A tryptophan at the start of a helix is the most distinctive residue of this site on the Vogesella hydrogenase. Around it lie a leucine and methionine loop, a helical stretch mixing acidic and aliphatic side chains, and the target's N-terminal segment.

Target sequence: MQSYIPTFDSVALRLDALGYSQTDAAKLDALAAEHPQLVLMLNADPHQHPEVADNAIIVPEVLKSLPGATPHVCWADPAASRTLASRFGVLKYPALVFLRGGQYTGVIVGLMDWPDVVHRFAELLAAPSRRPPSVGIPVTSPTSGACQ

Starting nanobody: QVQLVESGGGLVQPGGSLRLSCAASGFKFRFYAMNWVRQPPGKGLEWVSGIRGLKGSTTYADSVEGRFTIIRDNDKKMVYLQMTSLKTEDTAVYYCAKDKVIGRGRLGYLDALVSEGQGTQVTVSS

Modelled complex:
Amino acid sequence: MQSYIPTFDSVALRLDALGYSQTDAAKLDALAAEHPQLVLMLNADPHQHPEVADNAIIVPEVLKSLPGATPHVCWADPAASRTLASRFGVLKYPALVFLRGGQYTGVIVGLMDWPDVVHRFAELLAAPSRRPPSVGIPVTSPTSGACQ
Amino acid sequence: QVQLVESGGGLVQPGGSLRLSCAASGFKFRFYAMNWVRQPPGKGLEWVSGIRGLKGSTTYADSVEGRFTIIRDNDKKMVYLQMTSLKTEDTAVYYCAKDKVIGRGRLGYLDALVSEGQGTQVTVSS
Repeated sequence: MQSYIPTFDSVALRLDALGYSQTDAAKLDALAAEHPQLVLMLNADPHQHPEVADNAIIVPEVLKSLPGATPHVCWADPAASRTLASRFGVLKYPALVFLRGGQYTGVIVGLMDWPDVVHRFAELLAAPSRRPPSVGIPVTSPTSGACQ
Repeated sequence: QVQLVESGGGLVQPGGSLRLSCAASGFKFRFYAMNWVRQPPGKGLEWVSGIRGLKGSTTYADSVEGRFTIIRDNDKKMVYLQMTSLKTEDTAVYYCAKDKVIGRGRLGYLDALVSEGQGTQVTVSS
């Protein structure tokens, strides 16, 4: 049995075969404008982070389990991912950043138990997009943090 | 609820063969790495072999490589350990364990594993 850790180039070929588009910091905003729901895959070198290759298999399988969900999936190579991770506050790989209407709605970092990843996907795909506060009321203090 | 049920152990002479079985239920079996670990008499747990989730590649501890074969059947949710050329040092209780998370698994790391079964005793004695 041949045992090896895949190169990122081989992971990228699988992502391309799935129809997932490559992106980077320069391209992301235009891609997010094209697609109301976007899932951004942030990657690292699989030799140092072998779990990166698992998301290329897990993501399409999770989406099969959510047949009403049709996000566009895009991915960044390791170099582009470092820049994008800084933008989204991501500290660990692999990561999946969720965008609705170009706005961050959340992230999945690392691997987790199957029911948890399916639930989290569904939750983040359904999450409303977040907008900055409108002009005139720049920040409302959340004094009601203990209220329902 | 995760259940792992081991069977197939017994008494065998050195050089003999056994096949252990593990029946799994309560989780999405094909997405998890599955492992065999063992506890020799009076010793702690040691990892024996693993088979990755998703891709199904295998790894073995040095002490068993070439003698043991791990096999999975995703349709039946079964893991097997085919043991040949058994030695007295292989005497142990053998446990089936799943990885804590989905993916290819971090084979060889005991703290990444969940073992819930009673195990199956293998005794290699002349």

All structures and outcomes here were computed, and none was checked by experiment. Numbering is sequential along each chain and follows no antibody scheme. Each trial made one replacement in the template, meaning the best design so far.

The first trial tested K28Y in CDR1, and the predicted verdict was a loss. An aromatic ring replaced a flexible, positive side chain, but neither version could be placed reliably on the target, so contacts could not explain the result.

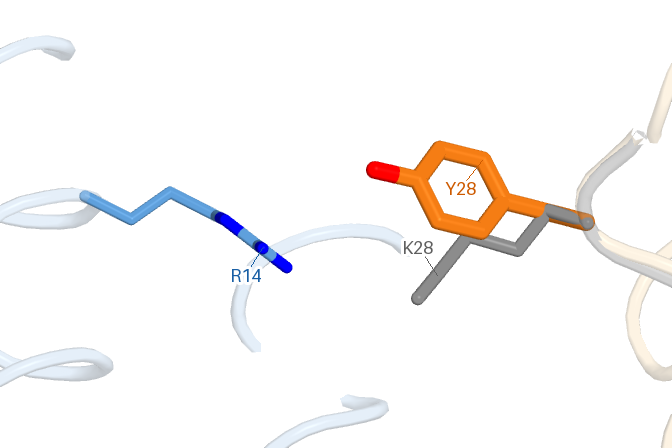
K28Y near target Arg14, with the old binder laid onto the new pose, the old side chain gray, the new one orange and target residues blue. These views use one predicted model apiece and draw its polar contacts as dashes; some don't hold up in repeat predictions, and the text doesn't count them.

V101G in CDR3 probably impaired binding, according to the prediction. Glycine removes a hydrophobic branch and loosens the backbone, but with both placements uncertain, neither effect could be identified as the cause.

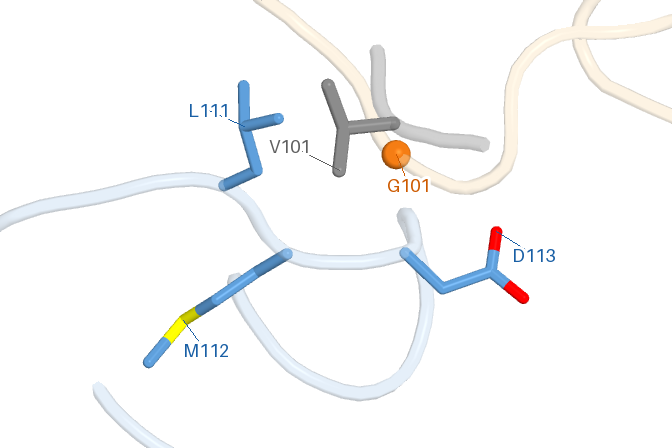
V101G with target Leu111, Met112 and Asp113.

For modelled binding, I102E was detrimental. It put a charge in place of the next hydrophobic side chain in CDR3, again with no dependable complex to interpret. The starting nanobody remained the template.

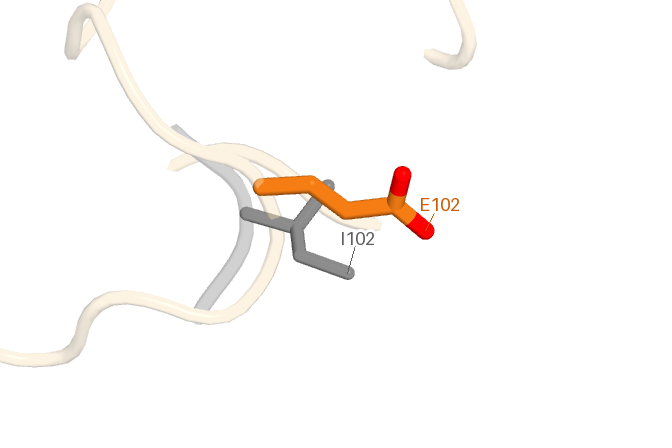
I102E, with the old binder laid onto the new pose and no target residue near enough to draw.

The binder bearing K55Y in CDR2 was predicted to stick better than the template, and it took up a well-defined position on the target. Tyr55 rested against target Pro6, Ala53, Asp54 and Ile57 and hydrogen bonded to the backbone of Ala53. A ring tipped with a hydroxyl plausibly suited this largely nonpolar patch better than lysine did. K55Y was carried forward.

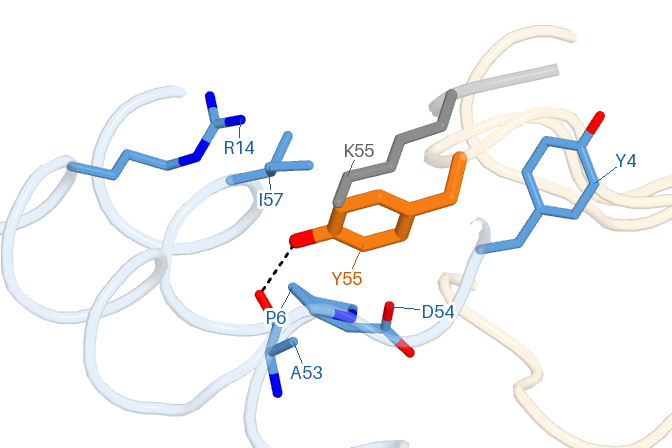
K55Y with target Pro6, Ala53, Asp54 and Ile57.

For F31S in CDR1, the computed verdict was a large loss. Phe31 had lain against target Glu61 and Trp114, and with serine the binder's placement became uncertain again. A small polar side chain presumably could not cover the target's indole as the phenyl ring had.

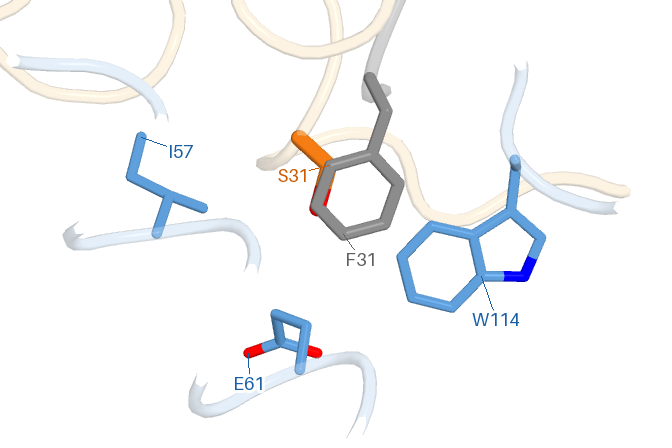
F31S with target Ile57, Glu61 and Trp114.

G105W in CDR3 was predicted to improve binding greatly. Glycine had made no lasting contact, whereas Trp105 spread across target Tyr4, Ile5, Pro6, Pro50, Glu51 and Asp54 and hydrogen bonded to Asp54. The indole apparently bridged the N-terminal segment and the helix while offering its NH to the acid. Elsewhere, binder Arg104 gained contact with target Leu111, and binder Ser57 lost contact with target Tyr4. G105W joined the template.

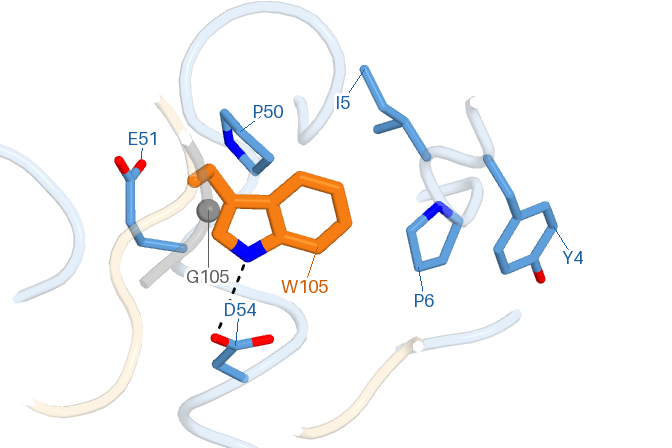
G105W with target Tyr4, Ile5, Pro6, Pro50, Glu51 and Asp54.

For predicted binding, S57V in CDR2 was beneficial. Serine and valine both sat against target Ser3, and binder Trp105 lost its contact with target Ile5, so the contacts did not explain the gain. Valine's preference for an extended backbone may have helped. The template now carried K55Y, G105W and S57V.

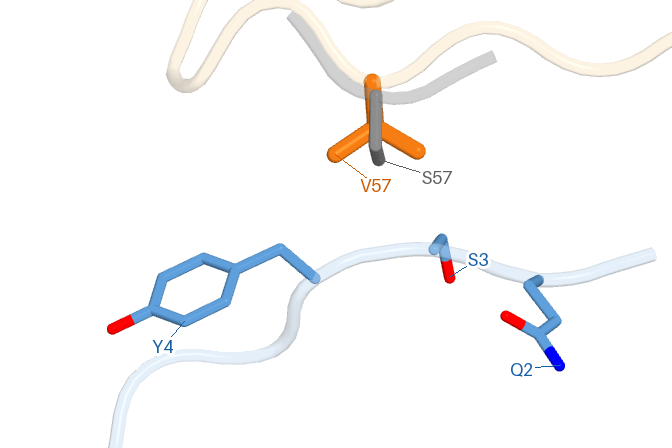
S57V with target Gln2, Ser3 and Tyr4.

The binder bearing Y55K was expected to hold the target far less well than the template. Lysine only grazed target Tyr4 and Pro6, giving up the ring's fit against Pro6, Ala53 and Ile57 and its hydrogen bond to the Ala53 backbone. The salt bridge from binder Arg52 to target Asp54 also disappeared, suggesting that Tyr55 helped seat the rest of CDR2.

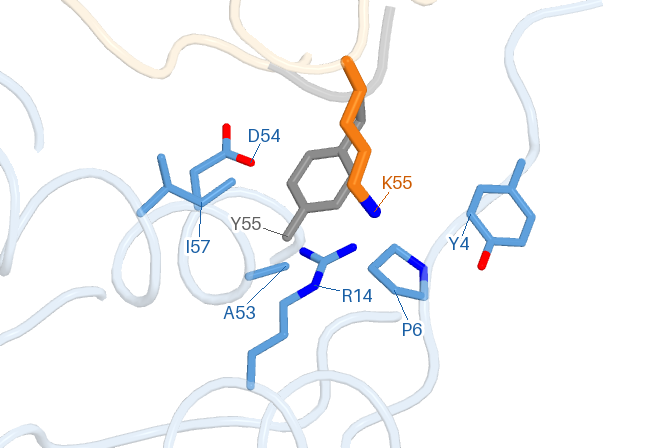
Y55K with target Tyr4, Pro6, Ala53 and Ile57.

Y55I came next, and the predicted verdict was a large loss. Isoleucine merely brushed target Ala53, Asp54 and Ile57, and its side chain could not make tyrosine's hydrogen bond. Hydrophobic character alone seemed insufficient without the ring's reach or its hydroxyl.

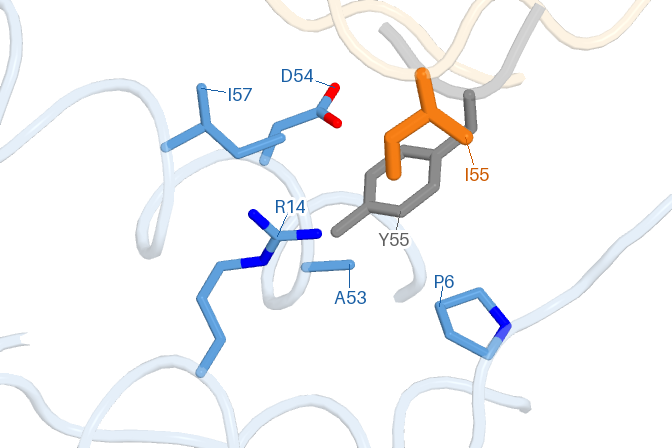
Y55I with target Pro6, Ala53, Asp54 and Ile57.

Y55E probably impaired binding severely, as modelled. Glutamate formed a salt bridge with target Arg14 but kept none of tyrosine's contacts. With positive, aliphatic and negative replacements all falling far short, the likeliest reading was that this position depended on tyrosine's combination of shape and hydrogen bonding.

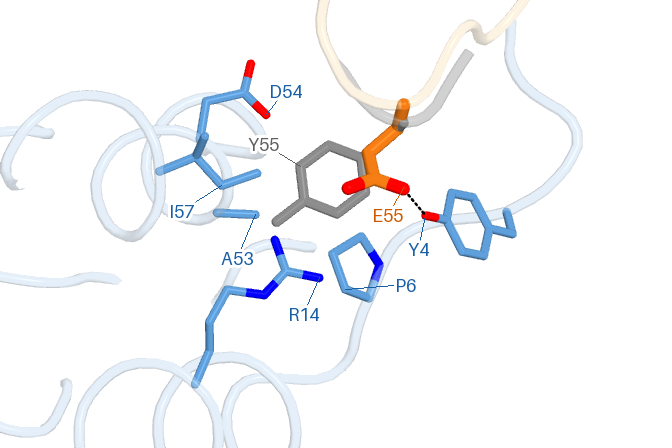
Y55E with target Pro6, Arg14, Ala53 and Ile57.

For computed binding, K28P was strongly detrimental. Lysine and proline both touched target Trp114, so the contacts left the drop unexplained. Proline restricts the backbone and may have strained CDR1, although the earlier loss with tyrosine suggested that lysine's own flexibility or charge also mattered.

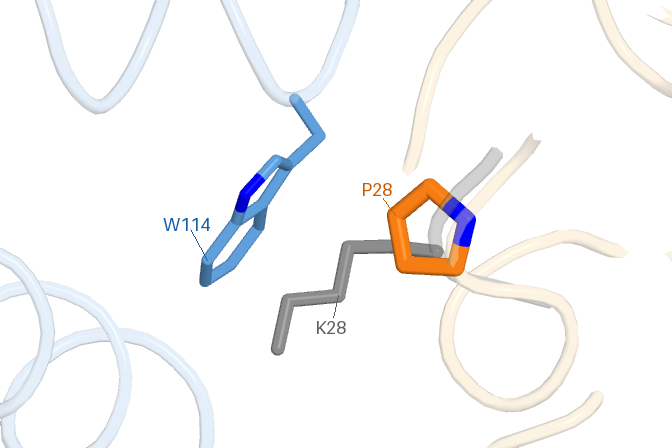
K28P with target Trp114.

The binder bearing G103S in CDR3 was predicted to stick less well than the template. Glycine had only skimmed target Glu51, Asp54 and Leu111. Serine pressed against Asp54 and hydrogen bonded to it, while binder Trp105 regained target Ile5. These added contacts did not account for a loss; perhaps the loop needed glycine's small size or backbone freedom.

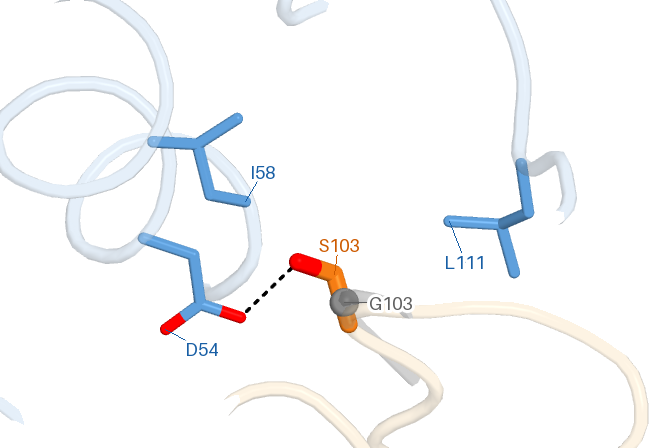
G103S with target Asp54, Ile58 and Leu111.

On R52Y in CDR2, the modelled verdict was a large loss. Arg52 had formed a salt bridge with target Asp54, and the tyrosine variant had no reliable position on the target. A neutral ring presumably could not stand in for that charge pair.

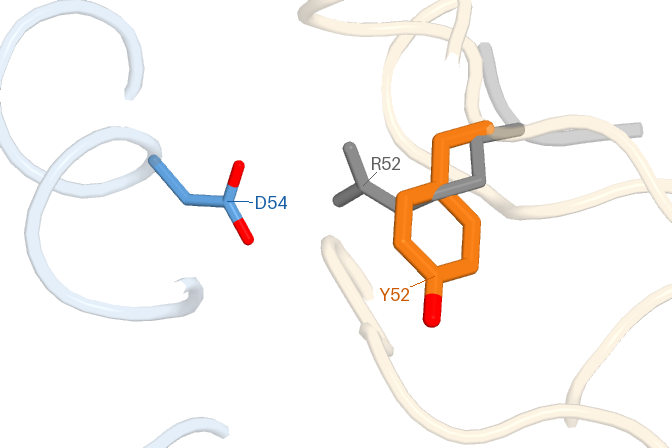
R52Y with target Asp54.

W105I was predicted to impair binding greatly. Isoleucine still met target Pro50 and Glu51, but lost the contacts with Pro6 and Asp54. Also gone were the hydrogen bonds that Trp105 made in this template to Asp54 and the Pro50 backbone. The smaller side chain, lacking a donor, seemed to fill only part of the indole's place.

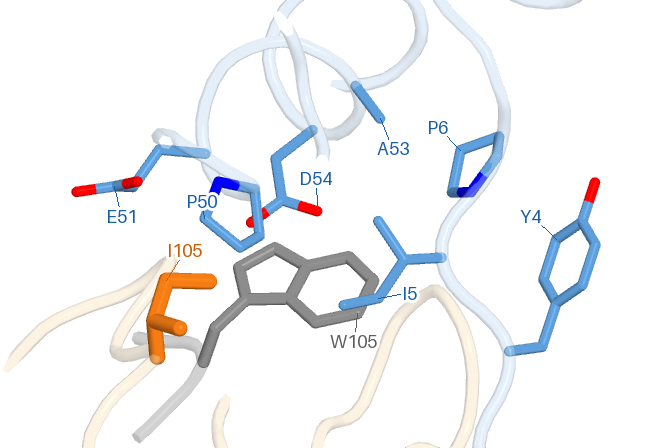
W105I with target Pro6, Pro50, Glu51 and Asp54.

For expected binding, R52G was highly detrimental. Glycine made no persistent contact in place of the salt bridge to target Asp54, and binder Arg104 came away from target Leu111. Since both a bulky and a minimal replacement fared badly, arginine's charge and reach were probably what counted.

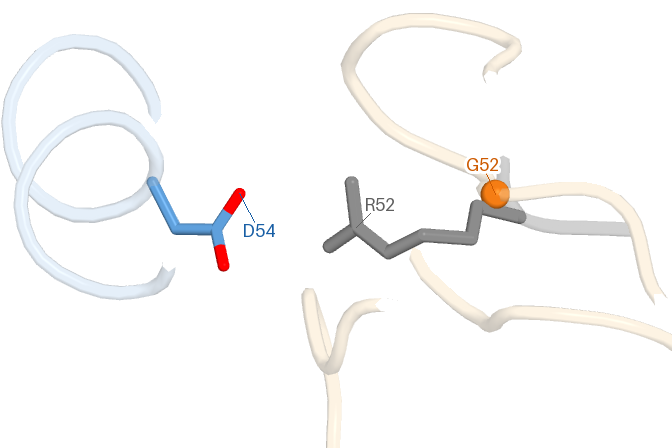
R52G with target Asp54.

The binder bearing V101F was modelled as holding the target less well than the template. Phenylalanine lay against target Leu111 and Met112 just as valine had, and binder Trp105 picked up target Ile5. No lost contact explained the result, though the larger ring may have fitted this loop less comfortably.

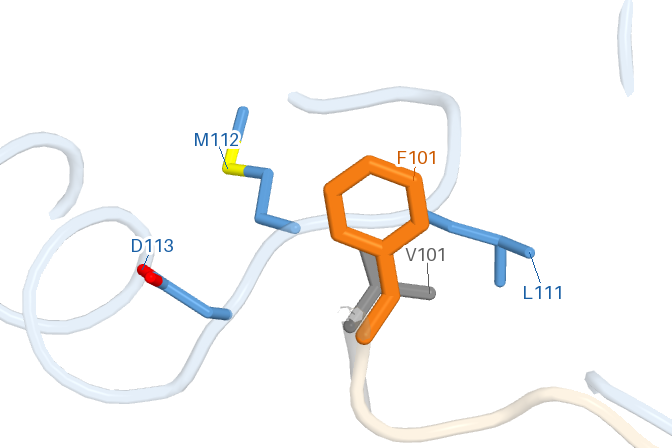
V101F with target Leu111, Met112 and Asp113.

For V101K, the predicted verdict was a loss. Lysine kept no stable hold on the target where valine had met Leu111 and Met112. Neighbouring binder Ile102 gained contact with target Asp113 but lost Ile58 and its backbone-to-backbone hydrogen bond with Met112, while binder Arg104 lost target Leu111. Taken with the glycine and phenylalanine results, this suggested that a compact hydrophobic residue best aligned CDR3 along the target loop.

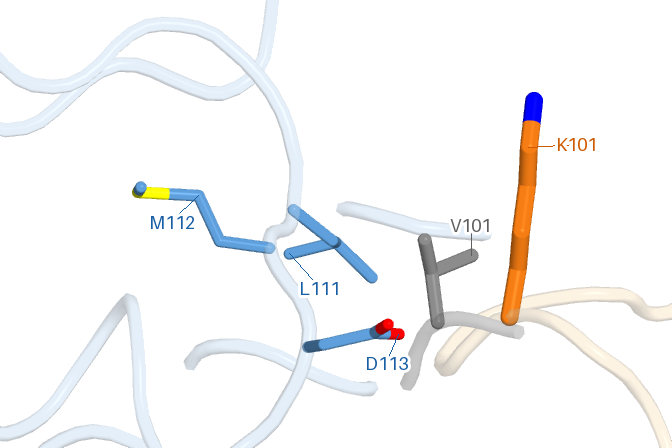
V101K with target Leu111, Met112 and Asp113.

W105Y probably weakened binding sharply, by the prediction. Tyrosine rested on target Ile5, Pro50 and Glu51, but did not reproduce tryptophan's contacts with Pro6 and Asp54 or its hydrogen bonds. As with isoleucine, the result pointed to the breadth of the indole and the placement of its donor.

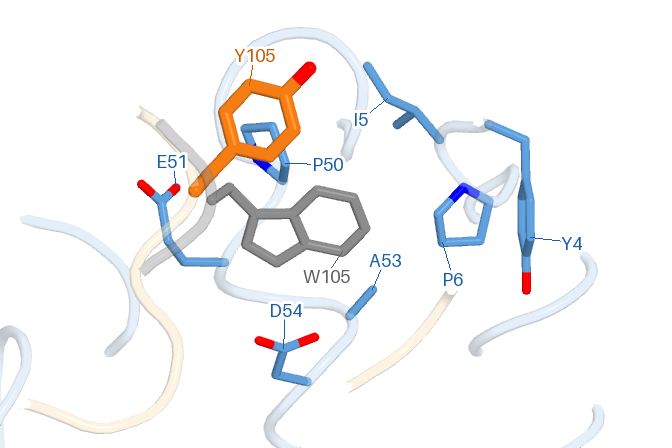
W105Y with target Ile5, Pro6, Pro50, Glu51 and Asp54.

The best design of the series combined K55Y, S57V and G105W. It ranked far above the start in predicted binding and had a confidently modelled interface.

Final sequence: QVQLVESGGGLVQPGGSLRLSCAASGFKFRFYAMNWVRQPPGKGLEWVSGIRGLYGVTTYADSVEGRFTIIRDNDKKMVYLQMTSLKTEDTAVYYCAKDKVIGRWRLGYLDALVSEGQGTQVTVSS

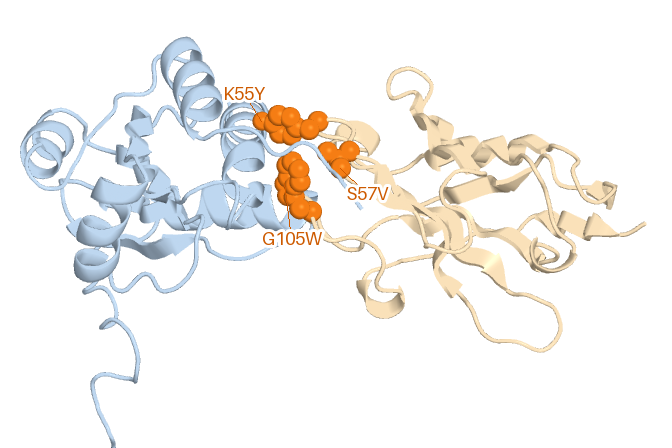
The whole final complex, with the target pale blue, the binder pale orange and the side chains that differ from the start as orange spheres.

Overall, the predictions favored a binder that surrounded target Asp54 and covered the nonpolar surface beside it. That called for tryptophan at binder position 105 to span target Pro6 and Pro50 and hydrogen bond to the acid, arginine at 52 for the salt bridge, and tyrosine at 55 to reach the target's Ala53 backbone. Around target Trp114, they favored phenylalanine at binder position 31 and lysine at 28. Compact valine was preferred at 101, against target Leu111 and Met112, as were glycine at 103 and valine at 57 for less evident reasons. Binder Ile102 added hydrophobic contact with target Ile58 and Trp114 and a backbone bond to Met112. Binder Arg30 paired with target Glu61 and binder Tyr32 bonded to target Asp113 and Trp114, though neither was varied.

The predictions most strongly disfavored the replacements tried for binder Phe31, Arg52, Tyr55 and Trp105, along with proline at 28. They also argued against lysine, glycine or extra bulk at 101 and an acid at 102. A new salt bridge or hydrogen bond was not enough to make a replacement favorable, as Y55E and G103S showed.